Side-chain replacements in a minibinder against (3S)-malyl-CoA thioesterase

The starting design is a 63-residue minibinder that lays its third strand alongside a strand of its target, the (3S)-malyl-CoA thioesterase of Cocleimonas.

Target sequence: MGEETKHLEDYRQMERSDFNYFFEMPTRWGDLDAFGHVNNTLYARYYESARLGYFESLMDMRFDPELSSGVIHADMKIAYIKQLHYPSDIDVGCRISRMGNSSLDLDAAIFLKGSDTLISTSRAILVWFDYKANVNKPIPEENRKMIIDFERITPA

Starting design: GIRVLRETIDGFEFQAVIDDDDDDPDDLDLTVEFRNLNPGADDEDMLAAMDRFLRAVDAFRAQ

This is the structural model for those sequences.
Amino acid sequence: MGEETKHLEDYRQMERSDFNYFFEMPTRWGDLDAFGHVNNTLYARYYESARLGYFESLMDMRFDPELSSGVIHADMKIAYIKQLHYPSDIDVGCRISRMGNSSLDLDAAIFLKGSDTLISTSRAILVWFDYKANVNKPIPEENRKMIIDFERITPA
Amino acid sequence: GIRVLRETIDGFEFQAVIDDDDDDPDDLDLTVEFRNLNPGADDEDMLAAMDRFLRAVDAFRAQ
């Protein structure tokens, strides 16, 4: 009998308990727009920081311009659910929710630290990519195994 | 009501869906998505295009 998976069509329906990895960070006064809220453009940067930390922690993958392969974004969605104020601390959860042959769905969500207050959700479709050949490539089996072993909820 | 903005910037096809609901000033009903038509683009390229698109979204919402 296979393990349960979770990959909802409505990606706005994420919960803190879905995630086994969190990247903690403060909002900064300089992130505010003229209206006193964290600028919407910053959410994507928060997700970038969390994504890089997640891959480094999970698979010891670091950005290295000398590498011939890595992941690229094919698609990304961000739902802006609540305004983000200063001062505040946030937790950004990340998990791989689905794996294809070459593709990964990366689910992420921004919460207020220490609470279930949901600020934003995101689903990105990442593709394993050979930069020299300029083509997709299959997810290496060792990376696939690392993801499966780490995630609390088995990727679909 | 629901409003939609679509633009292609630097090989990224963006869409924003805005549902203007003023019941709670802390609630946002904004969804932004893109499809990458340029597989050679990196994260900096994506974030720069996203920033430009979100500025256009802000202007669109102010109308």

Backbone hydrogen bonds join binder residues 26 to 36 to the target stretch from Ala74 to Gln83, while the binder's helix rests against the target helix bearing Thr41 and Glu48. All structures and binding effects here are computed, not measured. Each mutant is built on and compared with the reference, the best design so far.

The first mutant is Phe34→His + Asp51→Ile. Strand residue Phe34 lies against target His73 and Met76, and helix residue Asp51 against target Thr41. Put simply, the mutant is predicted to stick far less tightly. No reliable pose emerges, so contacts cannot explain why.

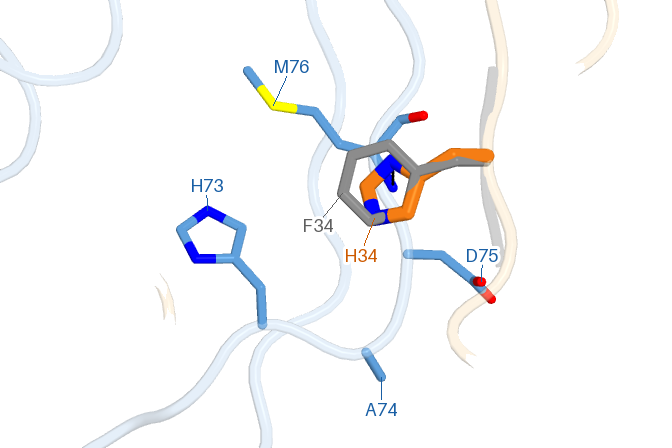
Phe34→His, with the old side chain gray, the new one orange, and target His73 to Met76 blue. Throughout, dashed lines are the polar contacts of just the one model drawn; the discussion ignores those that don't recur across predictions.

Phe34→Tyr + Leu54→Gln changes the same ring and a helix leucine touching target Thr41. Per the model, this probably impairs recognition severely. Tyr34 hydrogen-bonds to target His73, which loses its contacts with binder Asp43 and Met46, and Gln54 meets target Asn40. Added polarity may suit these packing sites poorly.

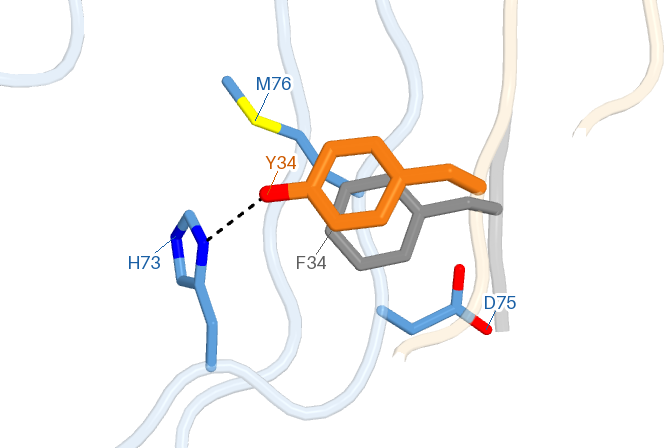
Phe34→Tyr beside target His73, Asp75 and Met76.

Phe34→Pro + Asp58→Gln replaces Phe34, whose backbone pairs with target Met76, and a helix residue grazing target Asn40. The predicted effect is unfavorable. The pose shifts, and Pro34 only brushes the target strand. Proline lacks an amide hydrogen, which likely disrupts the pairing.

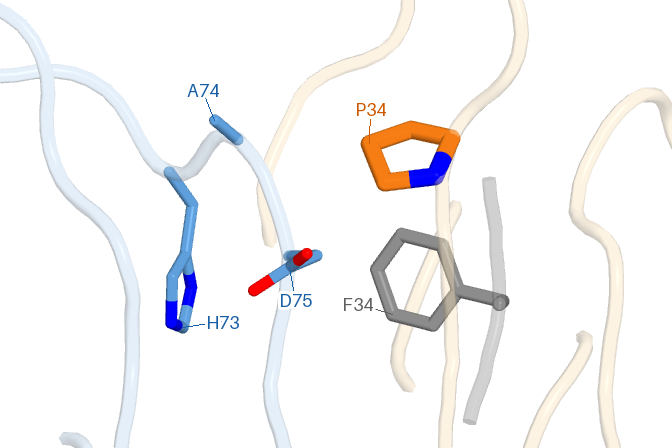
Phe34→Pro near target His73 to Asp75, with the old binder laid onto the new pose.

Asp26→Phe + Pro39→Glu alters two loops, where Asp26 hydrogen-bonds to target Gln83 and His85 and Pro39 rests on target Phe129. Swapped into the reference, the pair greatly impairs modelled binding. Both new residues merely skim the target, suggesting that the original contacts help anchor the loops.

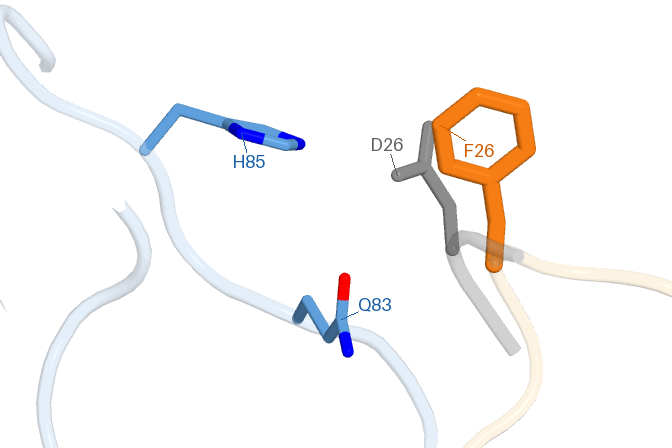
Asp26→Phe beside target Gln83 and His85.

In Asn36→Asp + Met46→Gln, the original strand asparagine bonds to the backbone of target His73 and Ala74, and the helix methionine touches that histidine. In short, much weaker binding is expected. Gln46 hydrogen-bonds to target His73, but Asp36 keeps only its backbone pairing, probably because a carboxylate cannot donate a hydrogen bond.

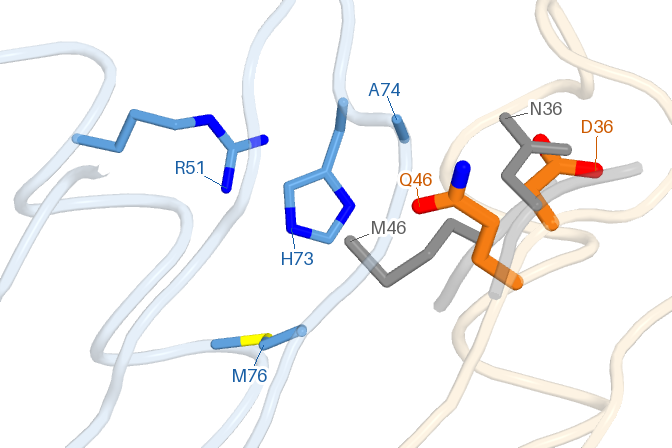
Asn36→Asp + Met46→Gln among target Arg51, His73, Ala74 and Met76.

Asp26→Glu + Thr31→Glu changes the loop residue bonded to target Gln83 and His85 and a strand residue bonded to target Arg12. By the model's account, recognition probably improves, and this mutant becomes the reference. Glu26 keeps the old bonds, while Glu31 forms a salt bridge with target Arg12 and both touches and hydrogen-bonds to target Tyr11. Its reach and charge may help, though neither replacement is tested alone.

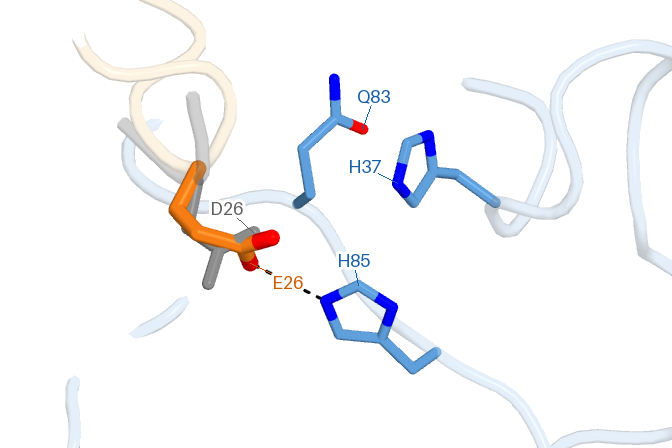
Asp26→Glu beside target His37, Gln83 and His85.

Glu31→Ile + Val32→Tyr replaces that partner of target Tyr11 and Arg12, along with a strand valine lying on target Tyr80. The computed effect is strongly unfavorable. Without a dependable pose, lost polar bonds and crowding by tyrosine remain guesses.

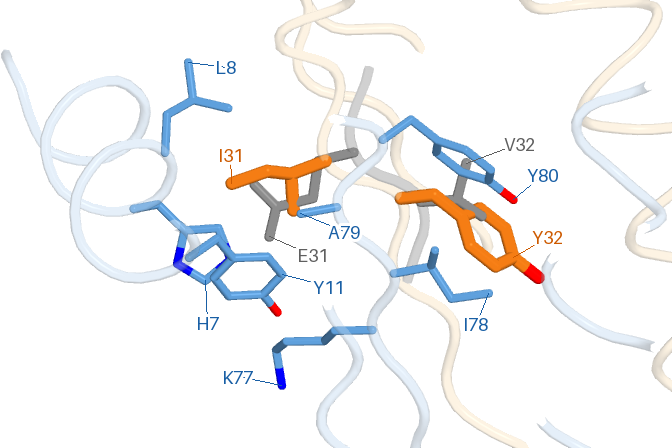
Glu31→Ile + Val32→Tyr near target Tyr11, Ile78 and Tyr80.

Pro39→Phe + Asp43→Leu changes the proline on target Phe129 and a helix aspartate that bonds to target Arg51 and His73 near Glu48. Placed in the reference, the pair sharply reduces predicted binding. Phe39 contacts target Ile72 and Phe129, and Leu43 contacts target Glu48. The new packing apparently cannot repay the lost salt bridge and hydrogen bond.

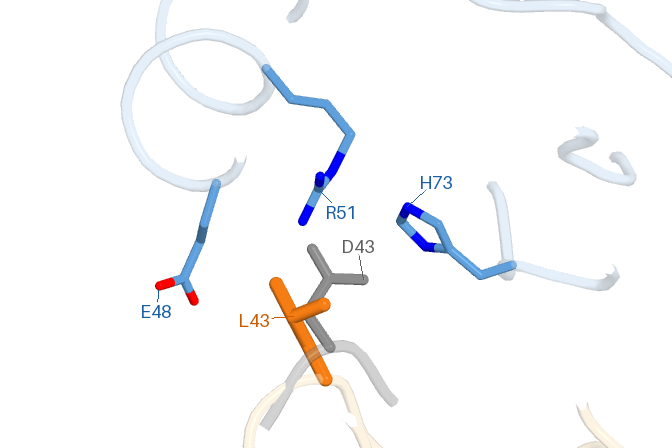
Asp43→Leu among target Glu48, Arg51 and His73.

Pro25→Tyr + Glu33→Asn involves a loop proline grazing target Gln83 and a strand glutamate lying on target Lys77, near the like-charged Asp75. Simply put, a looser hold is predicted. Tyr25 stays peripheral and Asn33 still touches the lysine. Losing proline's stiffness, or a charge beside that lysine, may outweigh any relief from repulsion.

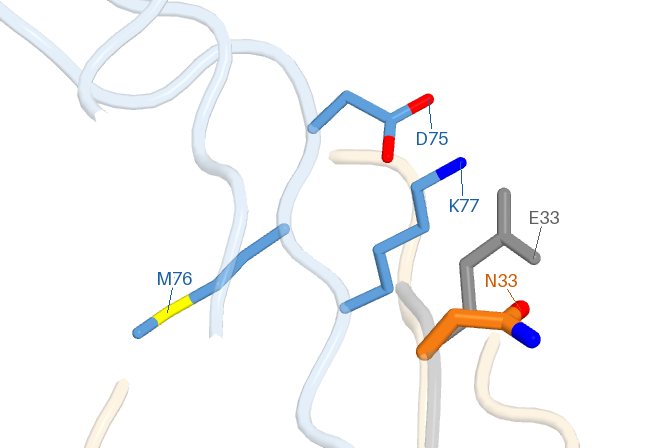
Glu33→Asn beside target Asp75, Met76 and Lys77.

Leu28→Phe + Ala41→Lys alters loop positions: Leu28 nestles among target Tyr80, Lys82 and Gln83, and Ala41 brushes target Ile72. Per the model, recognition probably suffers. Phe28 keeps those neighbors and adds target Asn40, while Lys41 stays marginal, so the contacts leave the decline unexplained.

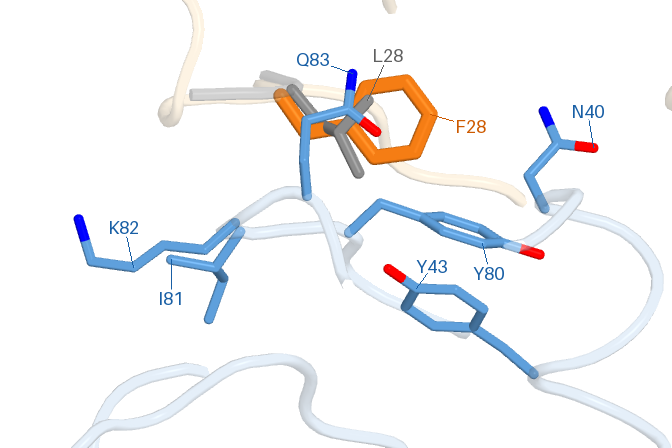
Leu28→Phe among target Asn40, Tyr80, Lys82 and Gln83.

Val32→Ile + Phe34→Leu changes strand residues lying on target Tyr80 and on target His73 and Met76, respectively. The predicted effect is favorable, and both replacements join the reference. Backbone pairing persists, Ile32 adds packing against target Ile78, and Leu34 stays on target Met76. Binder Met46 and Met50 now reach target Met76 and Ile78, suggesting a better-fitting hydrophobic cluster.

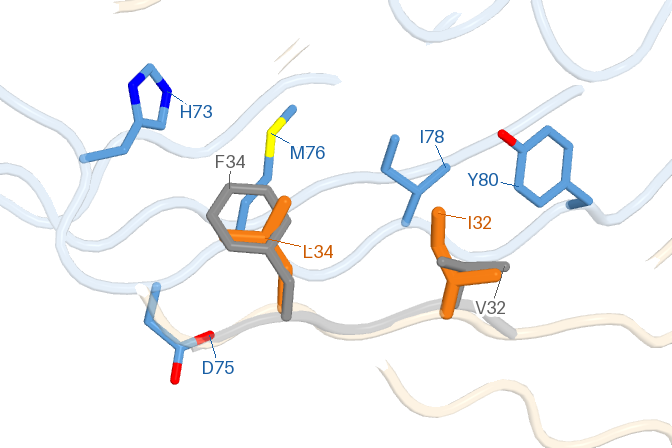
Val32→Ile + Phe34→Leu against target His73, Met76, Ile78 and Tyr80.

Asp27→Glu + Glu31→Leu replaces a loop residue salt-bridged to target Lys82 and the glutamate engaging target Tyr11 and Arg12. Swapped into the reference, the pair impairs computed binding. Glu27 bridges to target Arg12 and Lys82, while Leu31 lies against target Leu8, Tyr11 and Ala79. Nonpolar contact may be a poor substitute for Glu31's polar bonds.

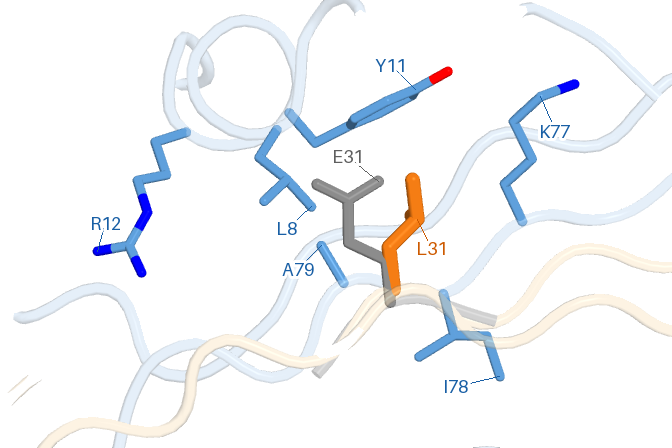
Glu31→Leu near target Leu8, Tyr11, Arg12 and Ala79.

Asp27→Asn + Leu54→Val revisits the salt bridge to target Lys82 and the helix contact with target Thr41. Put simply, this mutant is expected to stick more tightly, and it becomes the reference. Asn27 hydrogen-bonds to the lysine, Val54 touches target Asn40 and Thr41, and binder Asp58 gains a hydrogen bond to that asparagine. The smaller valine may let the helix settle, though either replacement could be responsible.

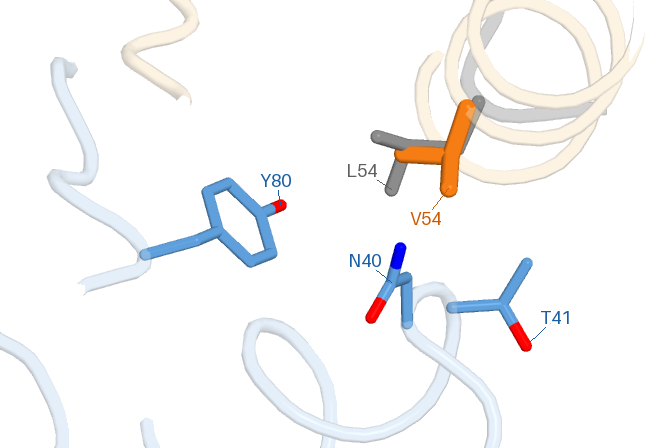
Leu54→Val beside target Asn40, Thr41 and Tyr80.

Asp29→Phe + Asp58→Phe changes a loop residue backbone-paired with target Tyr80 and the aspartate bonded to target Asn40. According to the model, recognition probably falls steeply. Phe29 leans on target Arg12, and Phe58 on target Asn40 and Tyr80. The old hydrogen bonds disappear, and aromatic bulk seemingly fails to compensate.

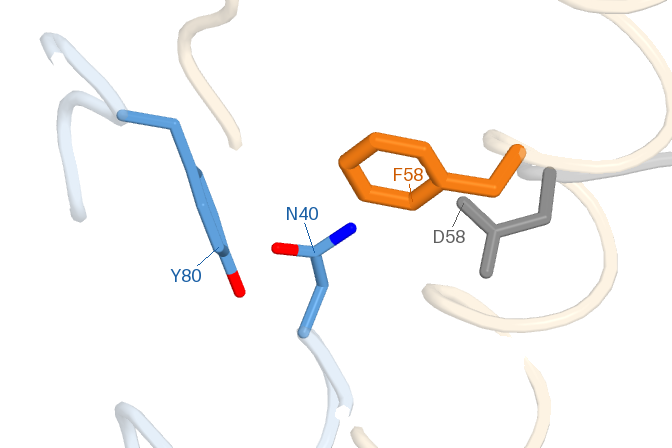
Asp58→Phe beside target Asn40 and Tyr80.

Glu31→Arg + Met46→Thr replaces the glutamate bonded to target Tyr11 and the methionine touching target His73 and Met76. The modelled effect is very unfavorable. Arg31 loses the tyrosine and sits near target Arg12, while Thr46 reaches only the histidine. Charge repulsion and thinner packing may both contribute.

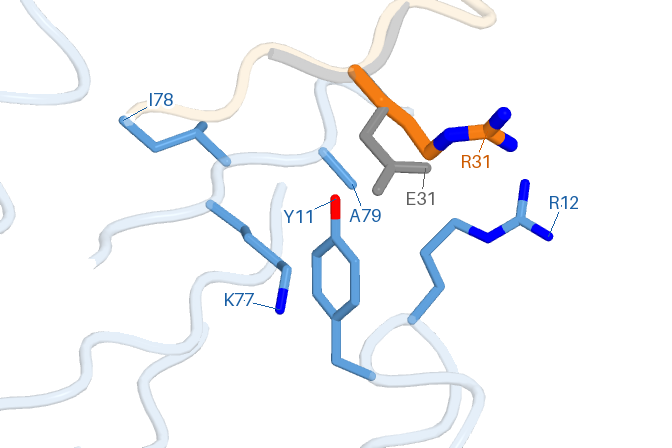
Glu31→Arg near target Tyr11, Arg12 and Ala79.

Glu26→Asp + Glu31→Val changes the glutamates bonded to target Gln83 and His85 and to target Tyr11, respectively. Introduced into the reference, the pair weakens predicted binding. Asp26 keeps its bonds, whereas Val31 touches target Leu8, Tyr11 and Ala79 without a hydrogen bond, again hinting that this site prefers a polar partner.

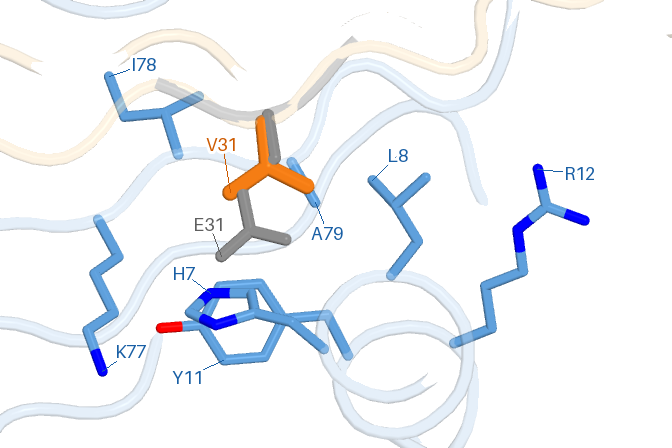
Glu31→Val near target Leu8, Tyr11, Arg12 and Ala79.

The best design overall carries Asp26→Glu + Asp27→Asn + Thr31→Glu + Val32→Ile + Phe34→Leu + Leu54→Val. It is predicted to bind far better than the start, with a confidently modelled interface.

Final design: GIRVLRETIDGFEFQAVIDDDDDDPENLDLEIELRNLNPGADDEDMLAAMDRFVRAVDAFRAQ

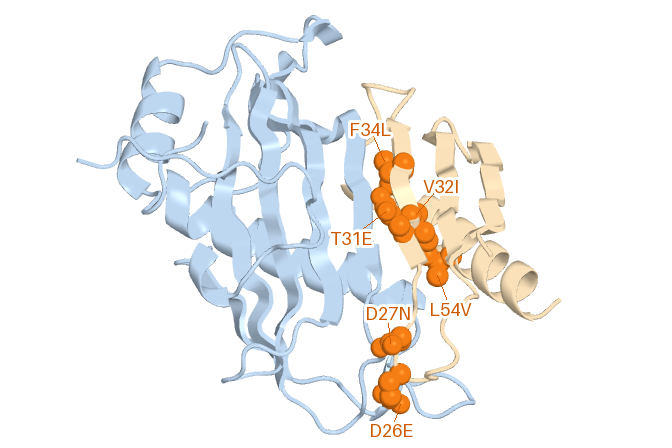
The final complex, with the target pale blue, the binder pale orange, and side chains that differ from the start as orange spheres.

The predictions favor a binder that preserves backbone pairing along target Ala74 to Gln83. Because replacements came in pairs, individual preferences are inferences. On the binder's strand, they point to glutamate at 31 near target Tyr11 and Arg12, aliphatic residues at 32 and 34 against target Tyr80 and Met76, and asparagine at 36. In its loops, they favor an acid at 26, a polar residue at 27, leucine at 28 and proline at 39. Its helix fares best with Asp43 facing target Arg51, Met46 on target Met76, and a compact Val54 with Asp58 beside target Asn40.

The predictions discourage nonpolar or positive residues at binder position 31, polar rings or proline at 34, polar replacements at 46, and trading hydrogen bonds for aromatic bulk.